User: Which surface of the Centruroides ribonuclease P/MRP protein subunit POP5-like does this 84-residue minibinder cover?

Target: MVRIKNRYFVTEISTLDKISETTCLPINGRNIFEAVKEVLQRFHGDYGLGSCIYGMTIKMFNPLTRLFILRVHRECHPFVASTLPFVNKINGLKVKLTVLHFAGTIRSCLKFVIVYDIKKLDELIKLCNDQHLTEEAKVIMKECQKQLTGDEDLQEET

Starting binder: QNYFVSHMIVIIMALKKFISKSLVRRLLRALKKMARSKDGDYKEELRELRDLVKQVKDKEVKKVMENQLDDFEEFMEEEAEEDQ

In silico complex, binder last:
Amino acid sequence: MVRIKNRYFVTEISTLDKISETTCLPINGRNIFEAVKEVLQRFHGDYGLGSCIYGMTIKMFNPLTRLFILRVHRECHPFVASTLPFVNKINGLKVKLTVLHFAGTIRSCLKFVIVYDIKKLDELIKLCNDQHLTEEAKVIMKECQKQLTGDEDLQEET
Amino acid sequence: QNYFVSHMIVIIMALKKFISKSLVRRLLRALKKMARSKDGDYKEELRELRDLVKQVKDKEVKKVMENQLDDFEEFMEEEAEEDQ
Repeated sequence: MVRIKNRYFVTEISTLDKISETTCLPINGRNIFEAVKEVLQRFHGDYGLGSCIYGMTIKMFNPLTRLFILRVHRECHPFVASTLPFVNKINGLKVKLTVLHFAGTIRSCLKFVIVYDIKKLDELIKLCNDQHLTEEAKVIMKECQKQLTGDEDLQEET
Repeated sequence: QNYFVSHMIVIIMALKKFISKSLVRRLLRALKKMARSKDGDYKEELRELRDLVKQVKDKEVKKVMENQLDDFEEFMEEEAEEDQ
């Protein structure tokens, strides 16, 4: 039973600087949190920040795929949704944030992330000449997807 | 949760150039066991992954993988605390 209702943003970080797409971003979840906090305060004042900060958490960040999941309390999500597009710097790195998925459960977000990771793997294996290694990686990824989606009809997208 | 397995596979396959081929195979094997483990019984596999990641020679790649391991443990602790 959920006592507090949350909302989750799956968000992609794009860099404006020339950082290779195959390079891990030199930032962490705390850097992301502080950047969002700063813009939230700038756009919505101390009241907006104070209303949101208590329930605001970075649940996940992958520096290679550049996705993170931001949790907020349901009541605060409009403040945060309006804030995210205006975050243009994280720990000195010039960025652009794009919300790819918005959901009421972390489970929905994690399923989205796994689908995203599978698509990314498909790109990476096209550059790999080791067929045994790529096949093993694909098998493991499909097991991850099946175990997460076993309770719903989320289909693999092409 | 299996999101961590998918994260690590993408990172390993993107950065495999900086990891010995034998170590990559061992990492994937450990992740495969983790993906097949039942109901969060993954502590042994997680310990194995930490030991394998310590063997990564590239300092930046090792740091990325260790951070993912740390973030996953934190994520699981938070999820356990939110359940009552």

Reply: It covers a largely hydrophobic helical face and the neighboring strands and loops. Binder helix 1 lies across target L64, D117, L121 and M141, helix 2 runs from target L133 to Q147, and helix 4 reaches target K59. All structures here, and all verdicts on binding, are computed rather than measured.

User: In the binder, Y3 rests on target M60 and L110, I11 on L64, and M13 on L121, L133, T134 and A137. What does Y3Q/I11K/M13Q do?

Reply: It is predicted to destabilize the complex greatly, and no reliable binding mode emerges. Making three hydrophobic contacts polar probably costs too much packing, though their shares cannot be separated.

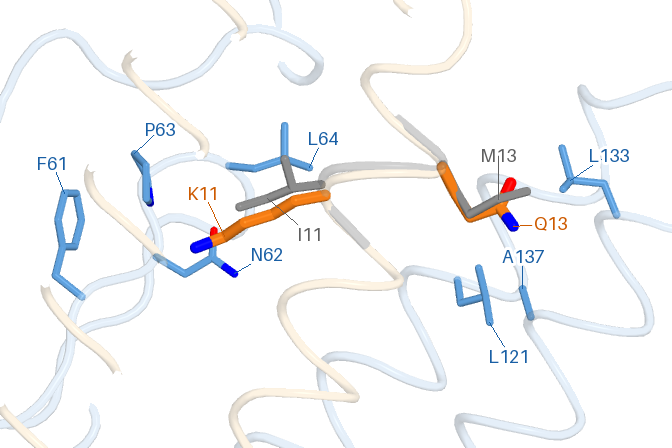
M13Q and I11K are overlaid on the earlier pose near target L64, L121 and L133, with old side chains gray, new ones orange and target residues blue. In every panel, a dashed line is a polar contact in that particular model; the text counts only contacts that most of the models share.

User: What about S6I/I9L/E78D?

Reply: S6 hydrogen-bonds to target D117, I9 contacts L121, I140 and M141, and E78 pairs with K59. The calculation strongly disfavors this mutant. I6 adds target I114 and C144 but loses the hydrogen bond, L9 trades M141 for A137, and D78 pairs with K59 and R71. Depriving target D117 of a polar partner is one plausible cost.

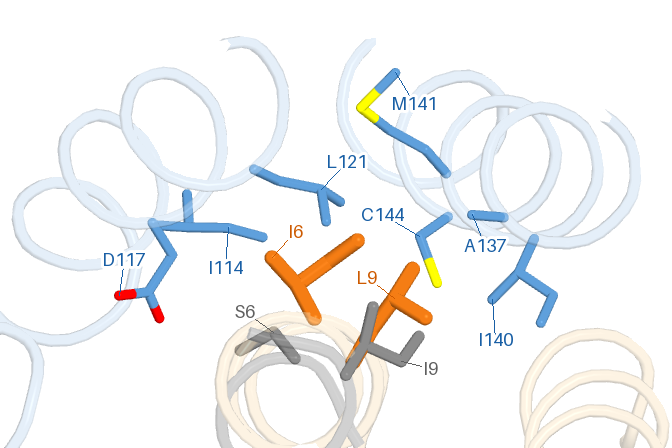
S6I and I9L are shown with target D117, L121, I140 and M141.

User: Binder F18 sits in a loop without lasting target contact. How does F18K fare?

Reply: It is disfavored by the calculation. K18 finds no partner either, and binder E79 loses its distant salt bridge to target K59. The local contacts offer no explanation.

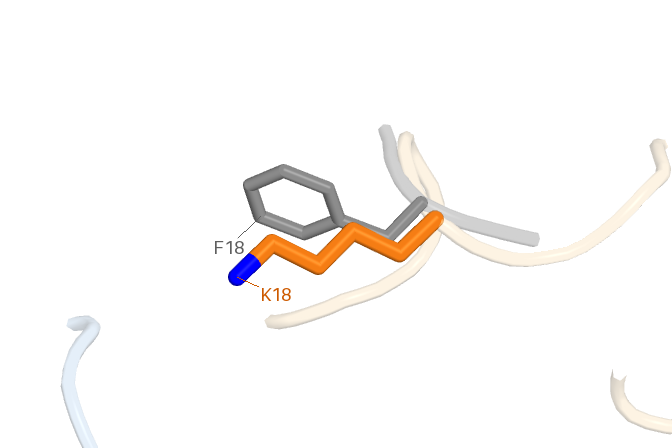
F18K is shown with no target residue close enough to draw.

User: And I9V alone, where isoleucine meets target L121, I140 and M141?

Reply: It is predicted to stabilize the complex and becomes the working design. V9 keeps those partners and adds target A137. The smaller branched side chain may let helix 1 settle more comfortably.

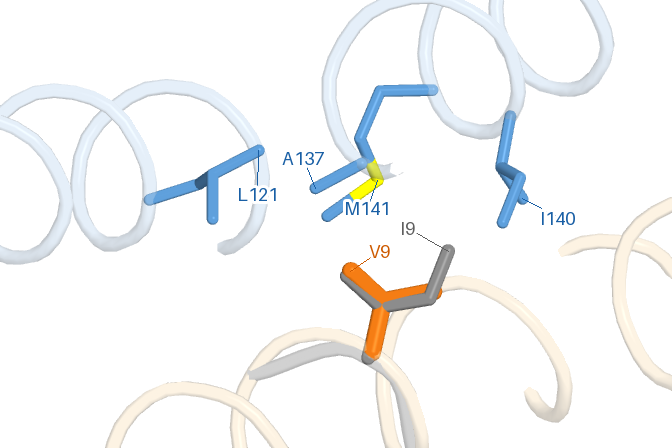
I9V appears among target L121, A137, I140 and M141.

User: On that background, what happens with V5I/S6N/K32G?

Reply: V5 touches target C144, S6 bonds to D117, and K32 lies against I140. The mutant is heavily disfavored by the calculation and cannot be placed with confidence. Crowding along helix 1 or a glycine loosening helix 2 could be responsible.

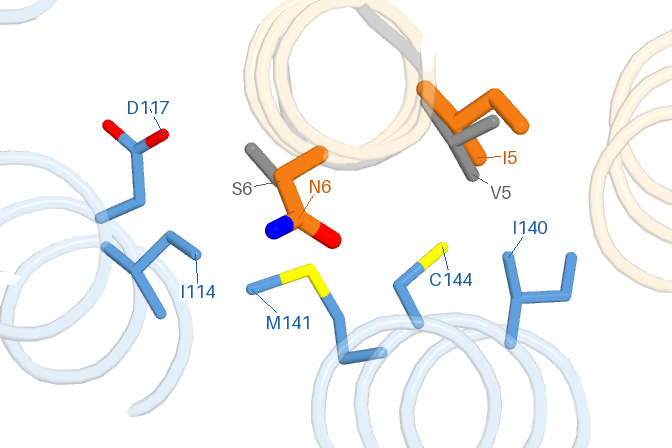
S6N and V5I are drawn beside target D117, M141 and C144.

User: How about N2H/Y3M/V10Y in helix 1?

Reply: N2 hydrogen-bonds to target Q147, Y3 covers M60, L110 and I114, and V10 meets T65, D117 and K120. A large destabilization is predicted. H2 lacks the hydrogen bond, M3 shifts toward target I69 and V113, and Y10 spreads onto L64, L121 and L124. Binder V9 and A14 lose contact with those leucines, suggesting that tyrosine displaces its neighbors, although no mutation is isolated.

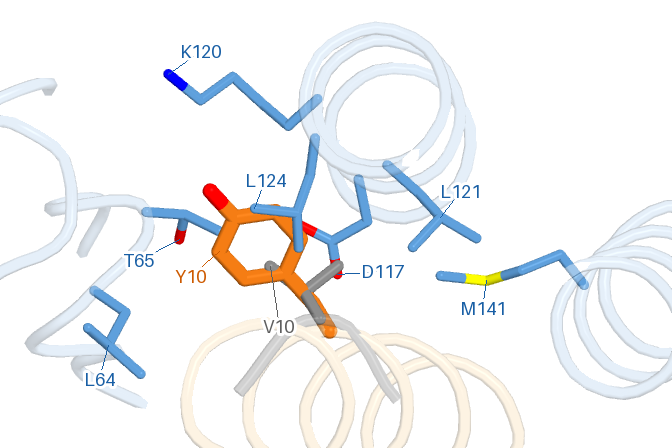
V10Y is shown with target L64, K120, L121 and L124.

User: What does Y3W do on tyrosine's patch of target M60, L110 and I114?

Reply: Predicted stability is about the same, so the working design keeps Y3. Tryptophan touches the same residues, and the patch seems to accept either ring.

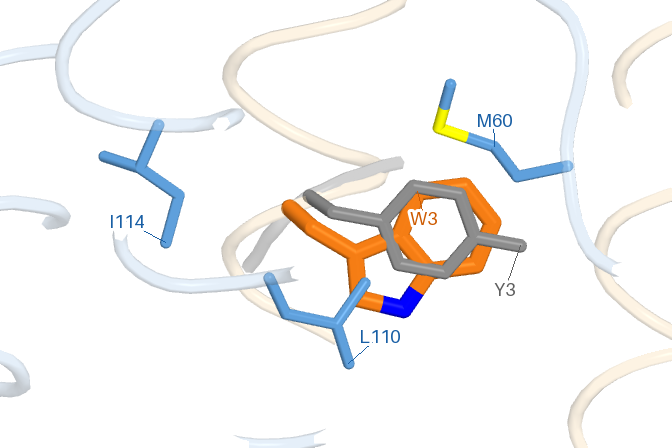
Y3W faces target M60, L110 and I114.

User: K32 in binder helix 2 leans on target I140. What of K32L?

Reply: The calculation disfavors it. Leucine keeps target I140 and adds V139, so lost packing is not the explanation. The lysine's charge may be useful near target E143.

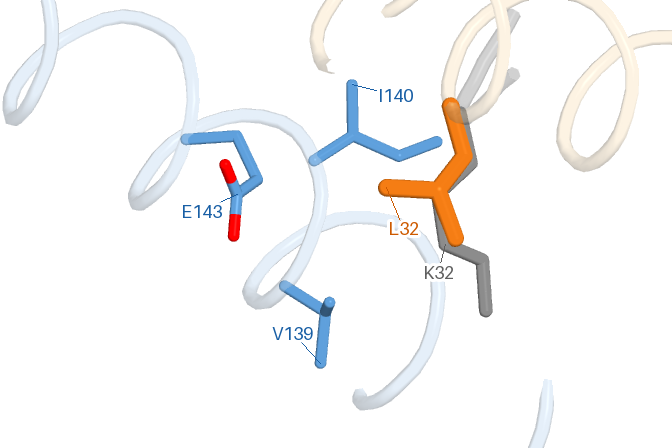
K32L is drawn with target V139, I140 and E143.

User: What is the verdict on Y3W/H7N/A35S?

Reply: Y3 occupies its hydrophobic patch, H7 touches target M60 and hydrogen-bonds to N62 and D117, and A35 makes a backbone hydrogen bond to Q147. The mutant is predicted to stabilize the complex, and all three mutations join I9V in the working design. W3 and S35 retain the old contacts. N7 keeps the bond to target N62 and the backbone bond to D117, giving up the other bond and M60, while binder I11 gains target N62. Since Y3W alone is neutral, a better fit at position 7 is plausible, but S35 or the combination may matter.

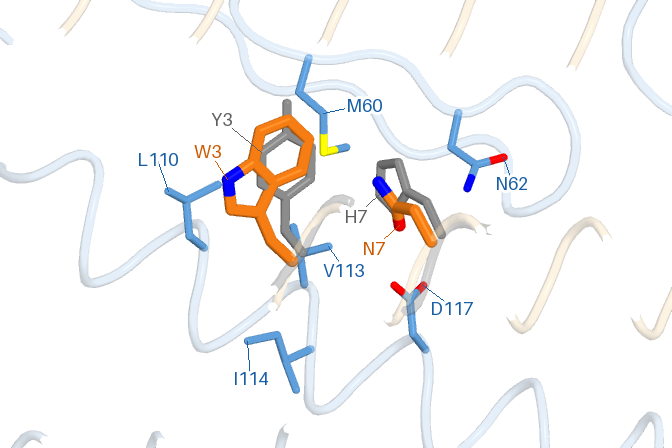
H7N and Y3W appear with target M60, N62, L110 and D117.

User: S37 grazes target Q147, D71 grazes F61, and D83 has no regular partner. What about S37G/D71E/D83N?

Reply: It is predicted to destabilize the complex. G37 loses its slight contact, E71 only brushes target M60 and F61, and N83 stays unengaged. These contacts explain little, though glycine may make the loop too flexible.

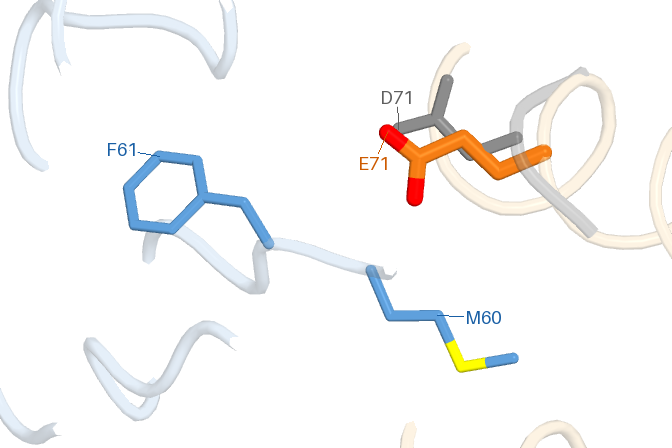
D71E is shown near target M60 and F61.

User: And W3Y/N7Q/S35A?

Reply: W3 covers target M60, L110 and I114, N7 bonds to N62 and D117, and S35 to Q147. The calculation strongly disfavors the mutant and finds no dependable pose. It differs from the earlier I9V design only in having glutamine for histidine at position 7, which points to Q7. Longer than asparagine and more flexible than histidine, it may place its polar group poorly.

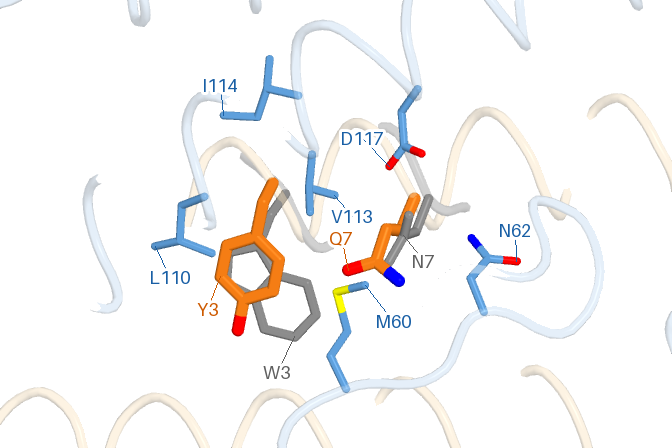
W3Y and N7Q are drawn with target M60, N62, L110 and D117.

User: Binder E78 forms a salt bridge with target K59. What does E78D do alone?

Reply: It leaves predicted stability essentially unchanged and is not kept. The shorter aspartate hardly reaches target K59, but binder E79 and E82 also pair with that lysine and probably compensate. This suggests that the S6I/I9L/E78D penalty comes mainly from helix 1.

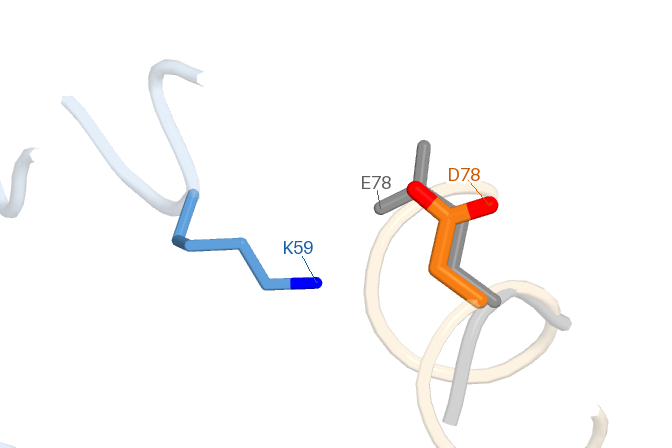
E78D appears beside target K59.

User: How does V5F fare, where valine touches target C144?

Reply: It is predicted to destabilize the complex severely. F5 gains no partner beyond target C144, and binder V10 loses target T65. The ring is probably too bulky and shifts helix 1.

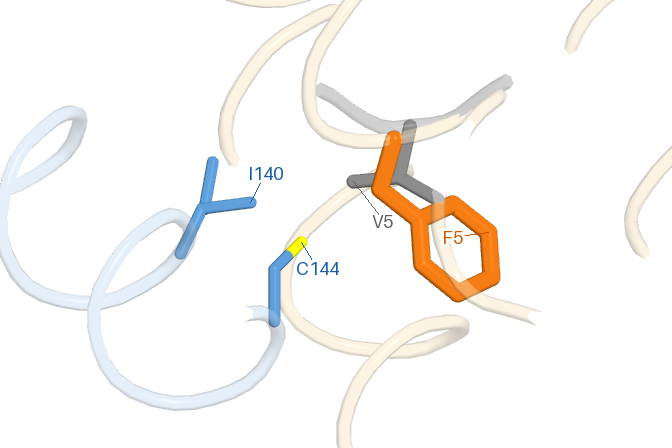
V5F is shown with target I140 and C144.

User: Binder loop residue K16 rests against target C128. What about K16Q?

Reply: The calculation is indifferent, and K16 stays. Glutamine only skims target C128 and L133, so the lysine's contact seems to contribute little.

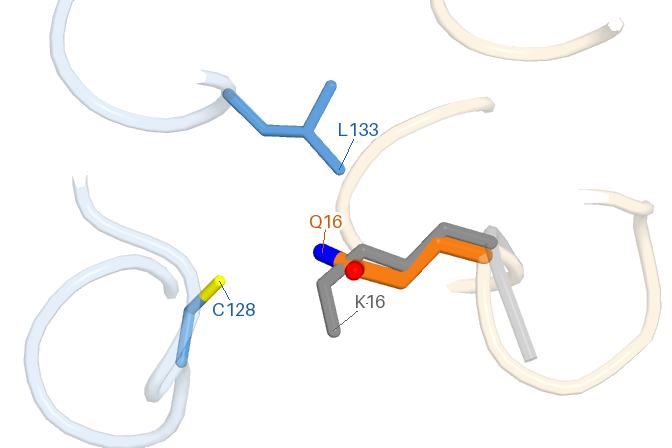
K16Q is drawn near target C128 and L133.

User: What happens with F18K/K32L/E45D?

Reply: Of these, only K32 steadily touches the target, at I140. Predicted stability is about level, and the working design stands. L32 adds target V139, K18 and D45 have no lasting partners, and binder R25 gains a salt bridge to target E136. F18K and K32L are each disfavored in earlier backgrounds, so that bridge, E45D or the intervening mutations may offset their cost.

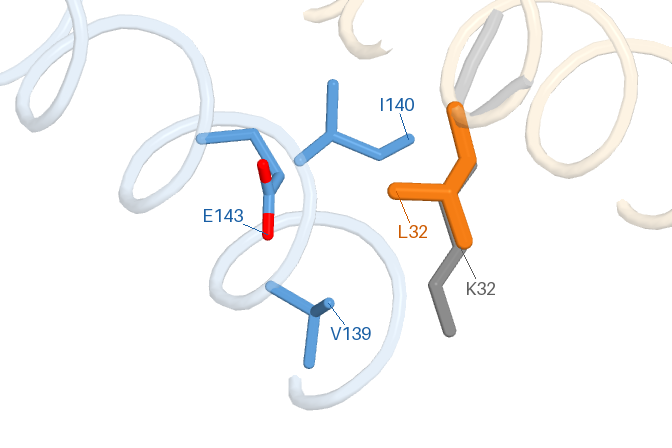
K32L appears alongside target V139, I140 and E143.

User: Which design is best overall?

Reply: The one carrying Y3W/H7N/I9V/A35S. The calculation strongly favors it over the start and models its interface with confidence.

Final binder: QNWFVSNMVVIIMALKKFISKSLVRRLLRALKKMSRSKDGDYKEELRELRDLVKQVKDKEVKKVMENQLDDFEEFMEEEAEEDQ

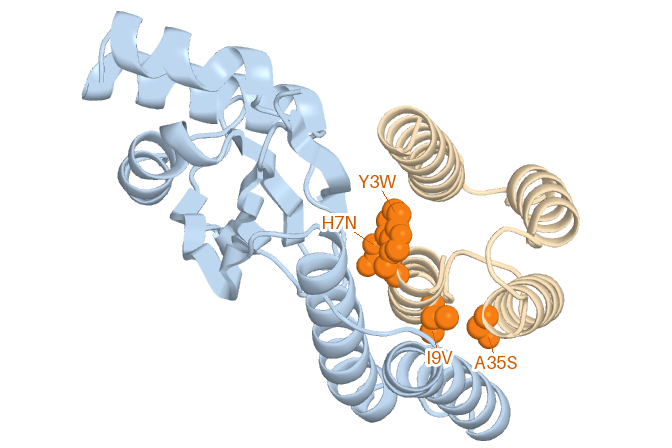
The whole final complex shows the target in pale blue and the binder in pale orange, with side chains that differ from the start as orange spheres.

User: What does this target want from a binder?

Reply: The predictions favor a closely fitting helix 1 with compact side chains. Valine is preferred to isoleucine at binder position 9 and to phenylalanine at 5. Position 3 takes tyrosine or tryptophan against target M60, L110 and I114. On the less direct evidence of combined mutations, they favor serine at 6 for target D117, asparagine at 7 for target N62, valine at 10, and hydrophobic residues at 11 and 13.

Around this core, the favored model sets binder L28 and K32 on target I140, S35 by target Q147, and R36 by target E143. Acidic residues on helix 4 face target K59 and R71, with some latitude at binder position 78.

The calculations argue against extra bulk along the middle of the contact face, glutamine at 7, and polar replacements for the hydrophobic anchors. Added contacts alone do not ensure a predicted gain.